Substitutions in a minibinder against HypA

The target was the hydrogenase maturation factor HypA from Alphaproteobacteria.

Target sequence: MHELTVVEGLMGILTSHAKANAIARITSVHVVIGRLRGLDRRQIAGCFEILAEGTLAEGARLDIEEIGIEGRCRDCGQTFAVPGFQIQCPTCSSVAVDLLSGQELHIKTFEGKTLEDLGVEESAASTT

Starting minibinder sequence: QPPPRKAERIVIPKKGTNKYIIGVQFDDGTYFYEDDDTNEYRFFDANGNEIPPMIEYISYLNQ

All structures and binding effects described here were predicted by computation, and none were measured.

The first step made Lys19Asn and Leu61Lys in the binder, and predicted affinity fell steeply. Lys19 had rested against the target's Thr109 and Glu111, and the helical Leu61 against its His106, but the variant could not be placed reliably on the target. Shortening one side chain or adding a charge at the other could have been responsible. The starting design remained the parent sequence, the best so far and the basis for the next step.

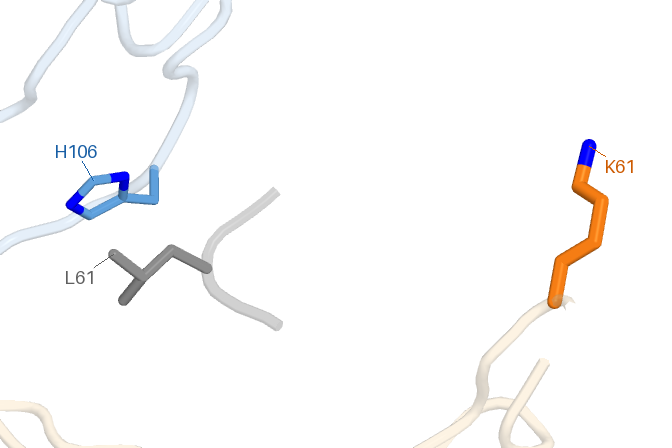
Leu61Lys near target His106, with the variant overlaid on the earlier pose (old side chain gray, new one orange, target residues blue). Dashes in these pictures mark polar contacts in a single prediction; the text goes by what most predictions agree on, which may be fewer bonds.

Step two, Asn39Asp, was predicted to be harmless but brought no gain. The binder's hydrogen bond to target Lys108 became a salt bridge. Charged groups are costly to remove from water, which may explain why the ion pair did no better than the neutral bond. Asn39 was retained.

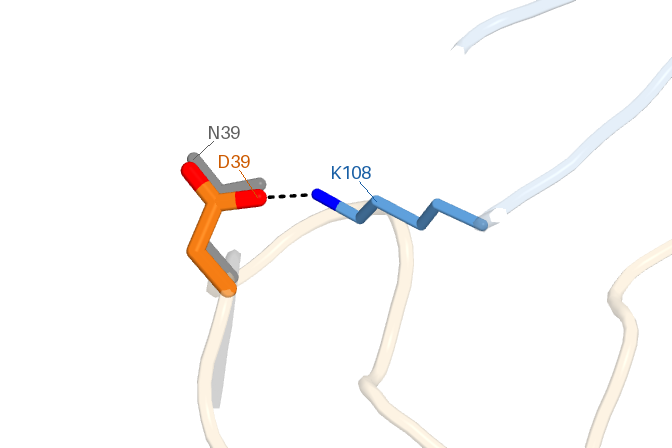
Asn39Asp beside target Lys108.

Step three combined Thr17His with Ile22Tyr, and the variant was predicted to bind worse. Binder position 17, in a loop, made no lasting contact with either side chain. Ile22, in the binder's second strand, had touched target Ile107 and Phe110; tyrosine also reached Ile13 and His17 and hydrogen-bonded to the latter. These added contacts did not explain the loss, and neither substitution was kept.

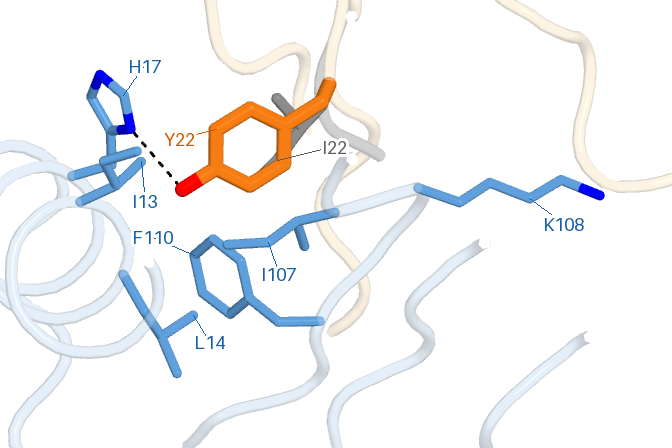
Ile22Tyr among target Ile13, Leu14, His17, Ile107, Lys108 and Phe110.

In step four, Tyr20Thr produced a large predicted loss. Binder Tyr20 had laid its ring against target Ile23 and Phe110 while its backbone paired with that of Phe110. With threonine, no dependable binding arrangement emerged. The small, polar side chain probably could not cover this hydrophobic patch, and the parent sequence kept its tyrosine.

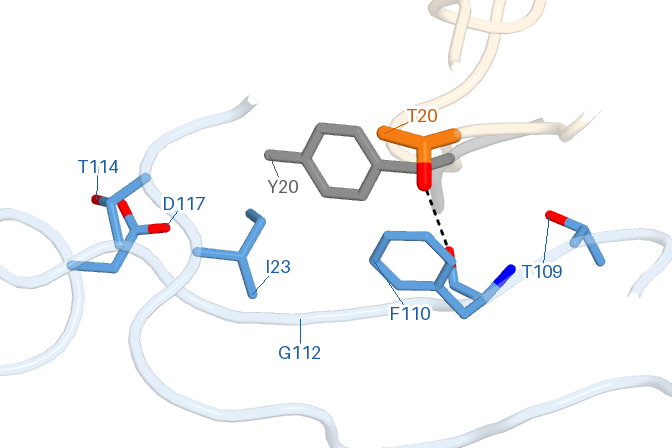
Tyr20Thr with surrounding target residues, including Ile23, Phe110 and Gly112.

Step five introduced Asn18Tyr and Glu34Tyr, and predicted affinity rose. Binder loop residue 18 preserved its backbone hydrogen bond with target Gly112, and its new ring lay against Lys113 and Asp117. In the binder's third strand, Tyr34 still touched target Lys108, although the salt bridge was gone. Elsewhere, binder Asn39 lost its bond to that lysine, while binder Asn62 gained one to target His106. Broader aromatic contact may have outweighed the lost polar interactions, but neither tyrosine could be credited alone. Both entered the parent sequence.

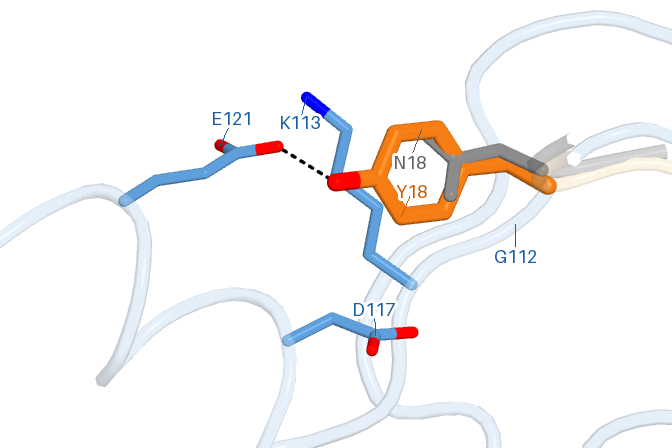
Asn18Tyr beside target Gly112, Lys113, Asp117 and Glu121.

Ile22Phe, in step six, was predicted to be helpful. Phenylalanine maintained the backbone bond with target Lys108 and the contacts with Ile107 and Phe110, and extended to Ile13 and His17 on the target's helix. Binder Arg9 also gained a hydrogen bond to that histidine. A nonpolar ring spanning strand and helix plausibly supplied the gain. Tyrosine had reached the same residues in step three, so its hydroxyl or the accompanying Thr17His may have caused that loss, though the parent also differed. Phe22 was carried forward.

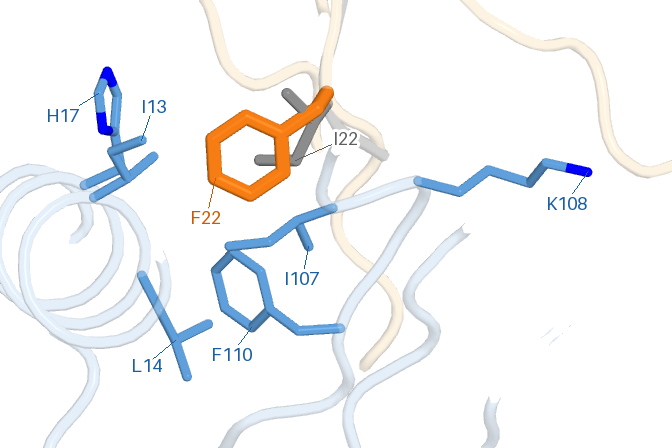
Ile22Phe among target Ile13, Leu14, His17, Ile107, Lys108 and Phe110.

Step seven paired Phe22Ile with Asn62Tyr and was predicted to be very harmful. Isoleucine no longer reached target Ile13. Near the binder's C terminus, Asn62 had hydrogen-bonded to target His106 and the backbone of Leu105, whereas tyrosine lay against Glu104 and His106 with neither bond. Undoing the previous gain presumably accounted for some of the loss, and the missing bonds may have added to it. The pair was discarded.

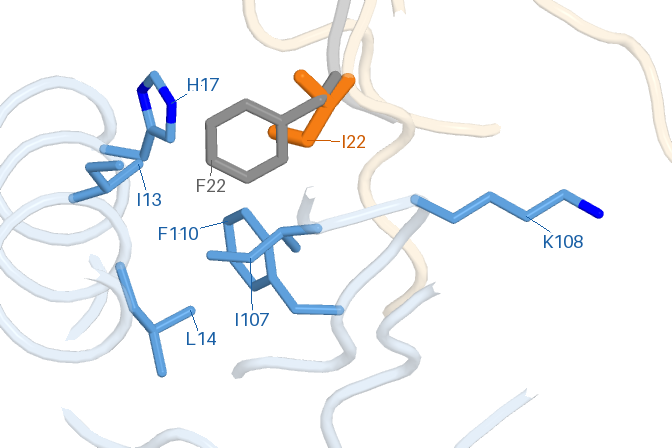
Phe22Ile facing target Ile13, Leu14, His17, Ile107, Lys108 and Phe110.

With Lys19Arg in step eight, predicted affinity stayed about level. Arginine remained against target Thr109 and added a salt bridge to Glu111. As in step two, a new ion pair brought no evident benefit, perhaps because water competed for both charges. Lys19 stayed in the parent sequence.

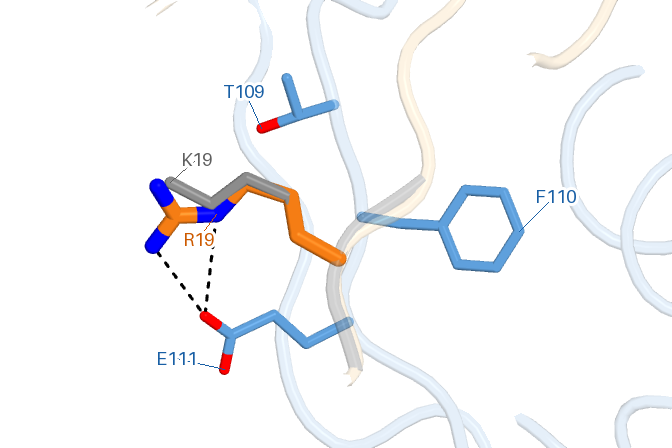
Lys19Arg alongside target Thr109, Phe110 and Glu111.

Step nine made Arg9Met and Tyr20Leu, which together were predicted to be harmless. In the binder's first strand, Arg9 had touched target Ile13 and bonded to His17, while methionine only grazed the histidine. Leu20 kept the backbone pairing, covered target Ile23 and Phe110, and also met Asn21. The contrast with threonine suggested that position 20 needed hydrophobic bulk more than a ring as such, although the two substitutions could have offset each other. Neither was adopted.

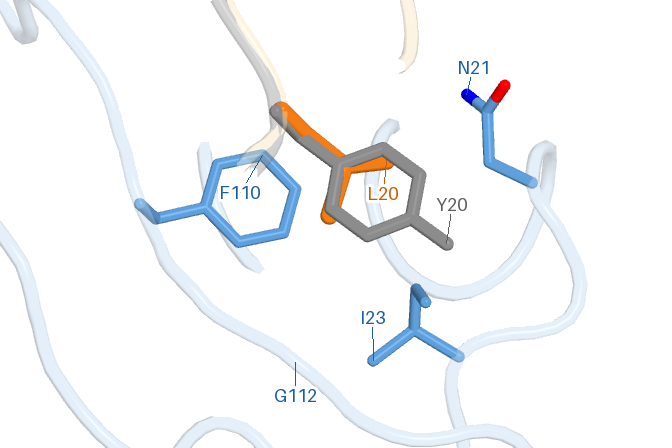
Tyr20Leu near target Asn21, Ile23, Phe110 and Gly112.

Tyr20Phe and Phe22Ile came together in step ten and gave a predicted loss. Phe20 preserved the tyrosine's contacts and added target Gly112, while Ile22 again fell short of target Ile13. Since step six had favored phenylalanine over isoleucine in isolation, position 22 was the likelier cause. The parent sequence was unchanged.

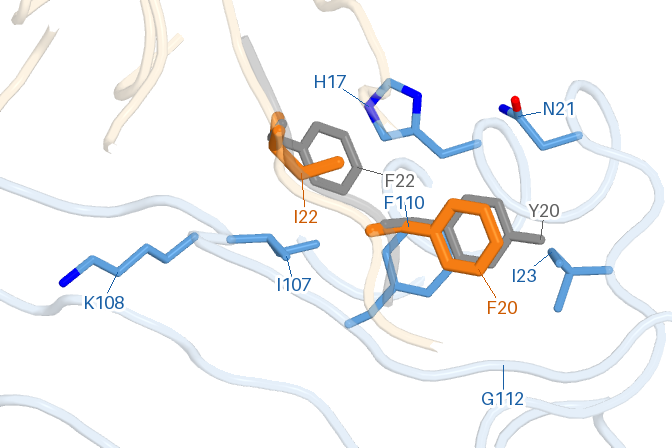
Tyr20Phe and Phe22Ile with target residues including His17, Ile23, Ile107 and Phe110.

In step eleven, Tyr20Phe was combined with Phe22Val, and predicted affinity fell. Phe20 behaved as before. Valine held on to the target's strand at Ile107, Lys108 and Phe110, but touched neither Ile13 nor His17 on its helix. Giving up that reach with little in return probably explained the result, and the variant was set aside.

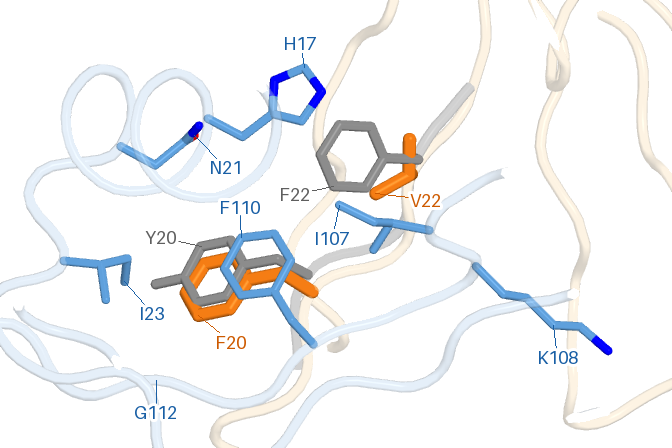
Tyr20Phe and Phe22Val with target residues including His17, Ile23, Ile107 and Phe110.

Step twelve, Tyr34Leu with Leu61Phe, was predicted to be harmful. Each new side chain kept its predecessor's partner, target Lys108 for Leu34 and target His106 for Phe61, so the local contacts offered no clear explanation. Some contacts appeared elsewhere, but binder Asn62 and Gln63 lost packing against target Leu105, Leu10 and Ile13, possibly reflecting a disturbed C terminus. Tyr34 and Leu61 were retained.

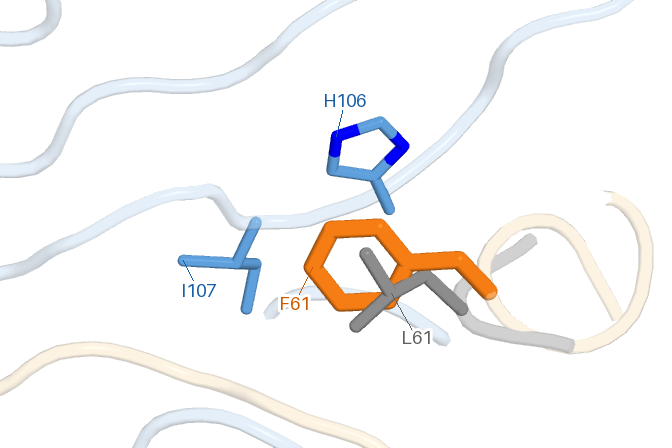
Leu61Phe next to target His106 and Ile107.

Step thirteen made Asn62Tyr alone, and predicted affinity fell sharply. The hydrogen bonds to target Leu105 and His106 disappeared again, and neighboring binder Gln63 lost contacts with target Leu10, Ile13 and Arg37. This substitution was therefore sufficient for a large loss like that in step seven. A compact amide apparently suited the edge of the target's strand in a way that a bulky ring did not. Asn62 stayed.

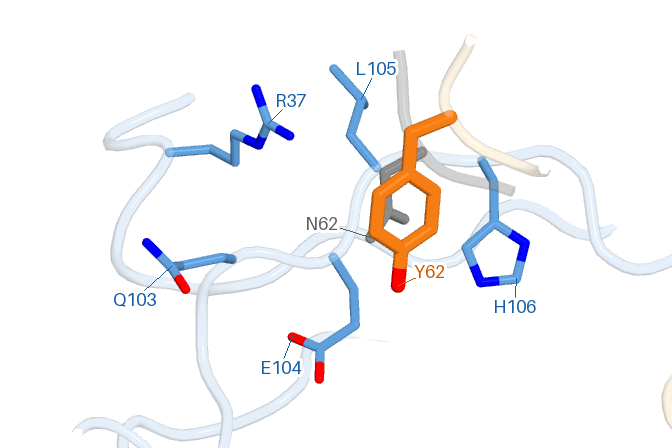
Asn62Tyr near target Arg37, Gln103, Glu104, Leu105 and His106.

Step fourteen brought in Phe22Pro and Gln63Val, and the variant was predicted to bind better. Proline, which has no backbone amide hydrogen, lost the bond with target Lys108 and the contacts with the target's helix, keeping only Ile107 and Phe110. At the binder's last position, valine gave up glutamine's contacts with target Leu10, Ile13 and Arg37, sat against Gly9 and Leu105, and preserved the backbone pairing with Leu105. Binder Tyr34 also reached target His106. The contacts did not readily explain a gain. Proline's rigidity or valine's nonpolar, strand-favoring character might have helped, but their effects were not separated. Both joined the parent sequence.

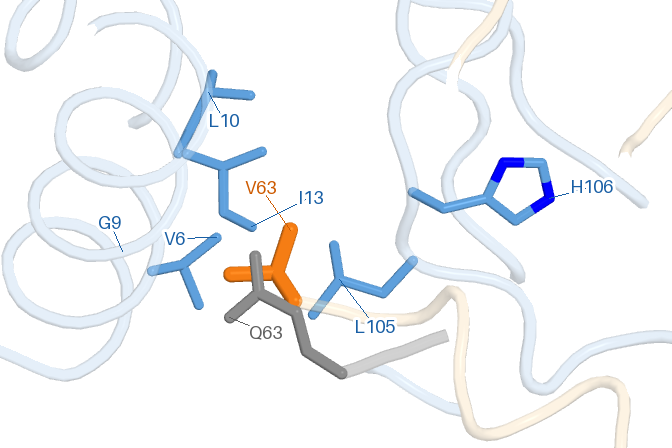
Gln63Val among target Val6, Gly9, Leu10, Ile13, Leu105 and His106.

Tyr18Lys and Val63Phe, in step fifteen, left predicted affinity essentially unchanged. Lys18 kept the backbone bond with target Gly112 and exchanged the ring's packing for a salt bridge with Asp117. Phe63 spread across target Val6, Leu10, Ile13 and Leu105 through Ile107. Either both changes were neutral or a gain at one site cancelled a loss at the other. Neither was carried forward.

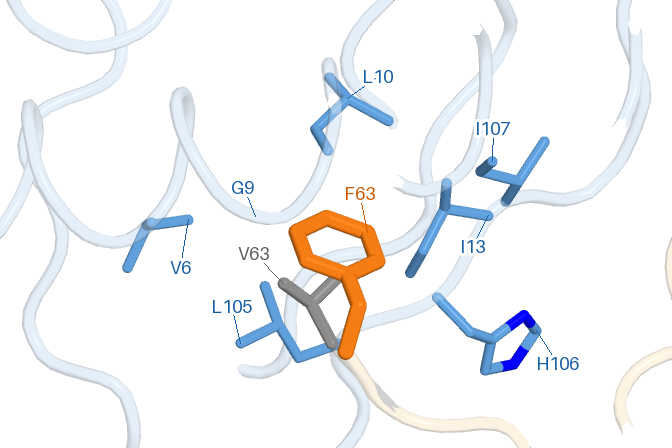
Val63Phe among target Val6, Gly9, Leu10, Ile13, Leu105, His106 and Ile107.

Step sixteen made Asp36Leu and Asn62His, with a large predicted loss. Binder loop residue Asp36 had lain against target Lys108 and Thr109, and binder Asn62 had bonded to the backbone of target Leu105. Neither replacement maintained any contact, the binder shifted on the target, and its Asn39 lost a hydrogen bond to target Lys108. The result fitted the earlier sensitivity of position 62, although Asp36Leu could also have contributed. The pair was rejected.

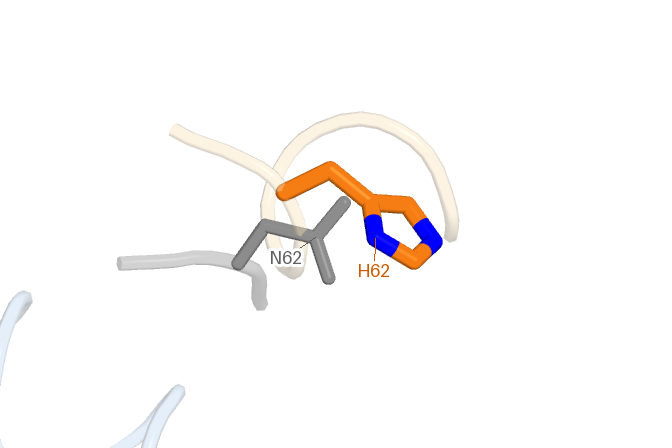
Asn62His, with the earlier binder overlaid on the new pose and no target residue near enough to draw.

The best design was therefore the parent sequence from step fourteen. It differed from the start by Asn18Tyr, Ile22Pro, Glu34Tyr and Gln63Val, and was predicted to bind far better, with a confidently modelled interface.

Final sequence: QPPPRKAERIVIPKKGTYKYIPGVQFDDGTYFYYDDDTNEYRFFDANGNEIPPMIEYISYLNV

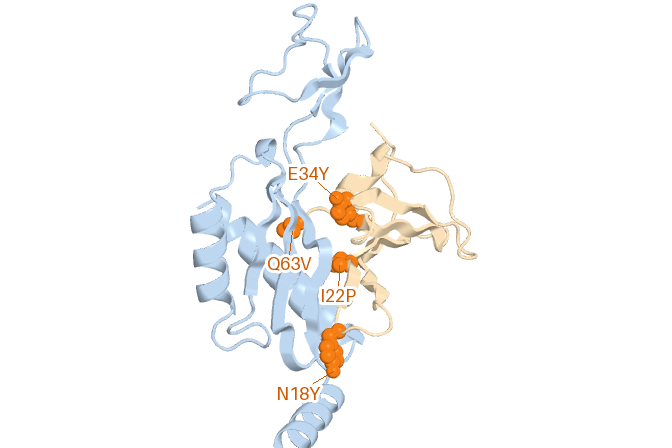
The whole final complex, with the target pale blue, the binder pale orange and side chains that differ from the start as orange spheres.

Overall, the predictions favored a binder that followed the target's strand from Leu105 to Gly112, held by backbone hydrogen bonds from binder positions 18, 20 and 63. The clearest side-chain preferences were a sizeable hydrophobic residue at binder position 20, covering target Ile23 and Phe110, and asparagine at binder position 62, bonding to the backbone of target Leu105. Tyrosines at binder positions 18 and 34 were favored as a pair, the first against target Lys113 and Asp117 and the second against His106 and Lys108.

Binder position 22 suited a nonpolar residue over target Ile107 and Phe110, but size alone was no guide: phenylalanine beat isoleucine, yet proline together with Val63 did better still. Position 63 accommodated valine or, alongside Lys18, phenylalanine. Leucine remained the safest choice at binder position 61, against target His106, though its replacements were tried only in pairs.

The predictions argued against threonine at binder position 20 and bulky rings at position 62. They gave no clear reward for new salt bridges to target Lys108, Glu111 or Asp117, and additional contacts did not by themselves mean higher predicted affinity.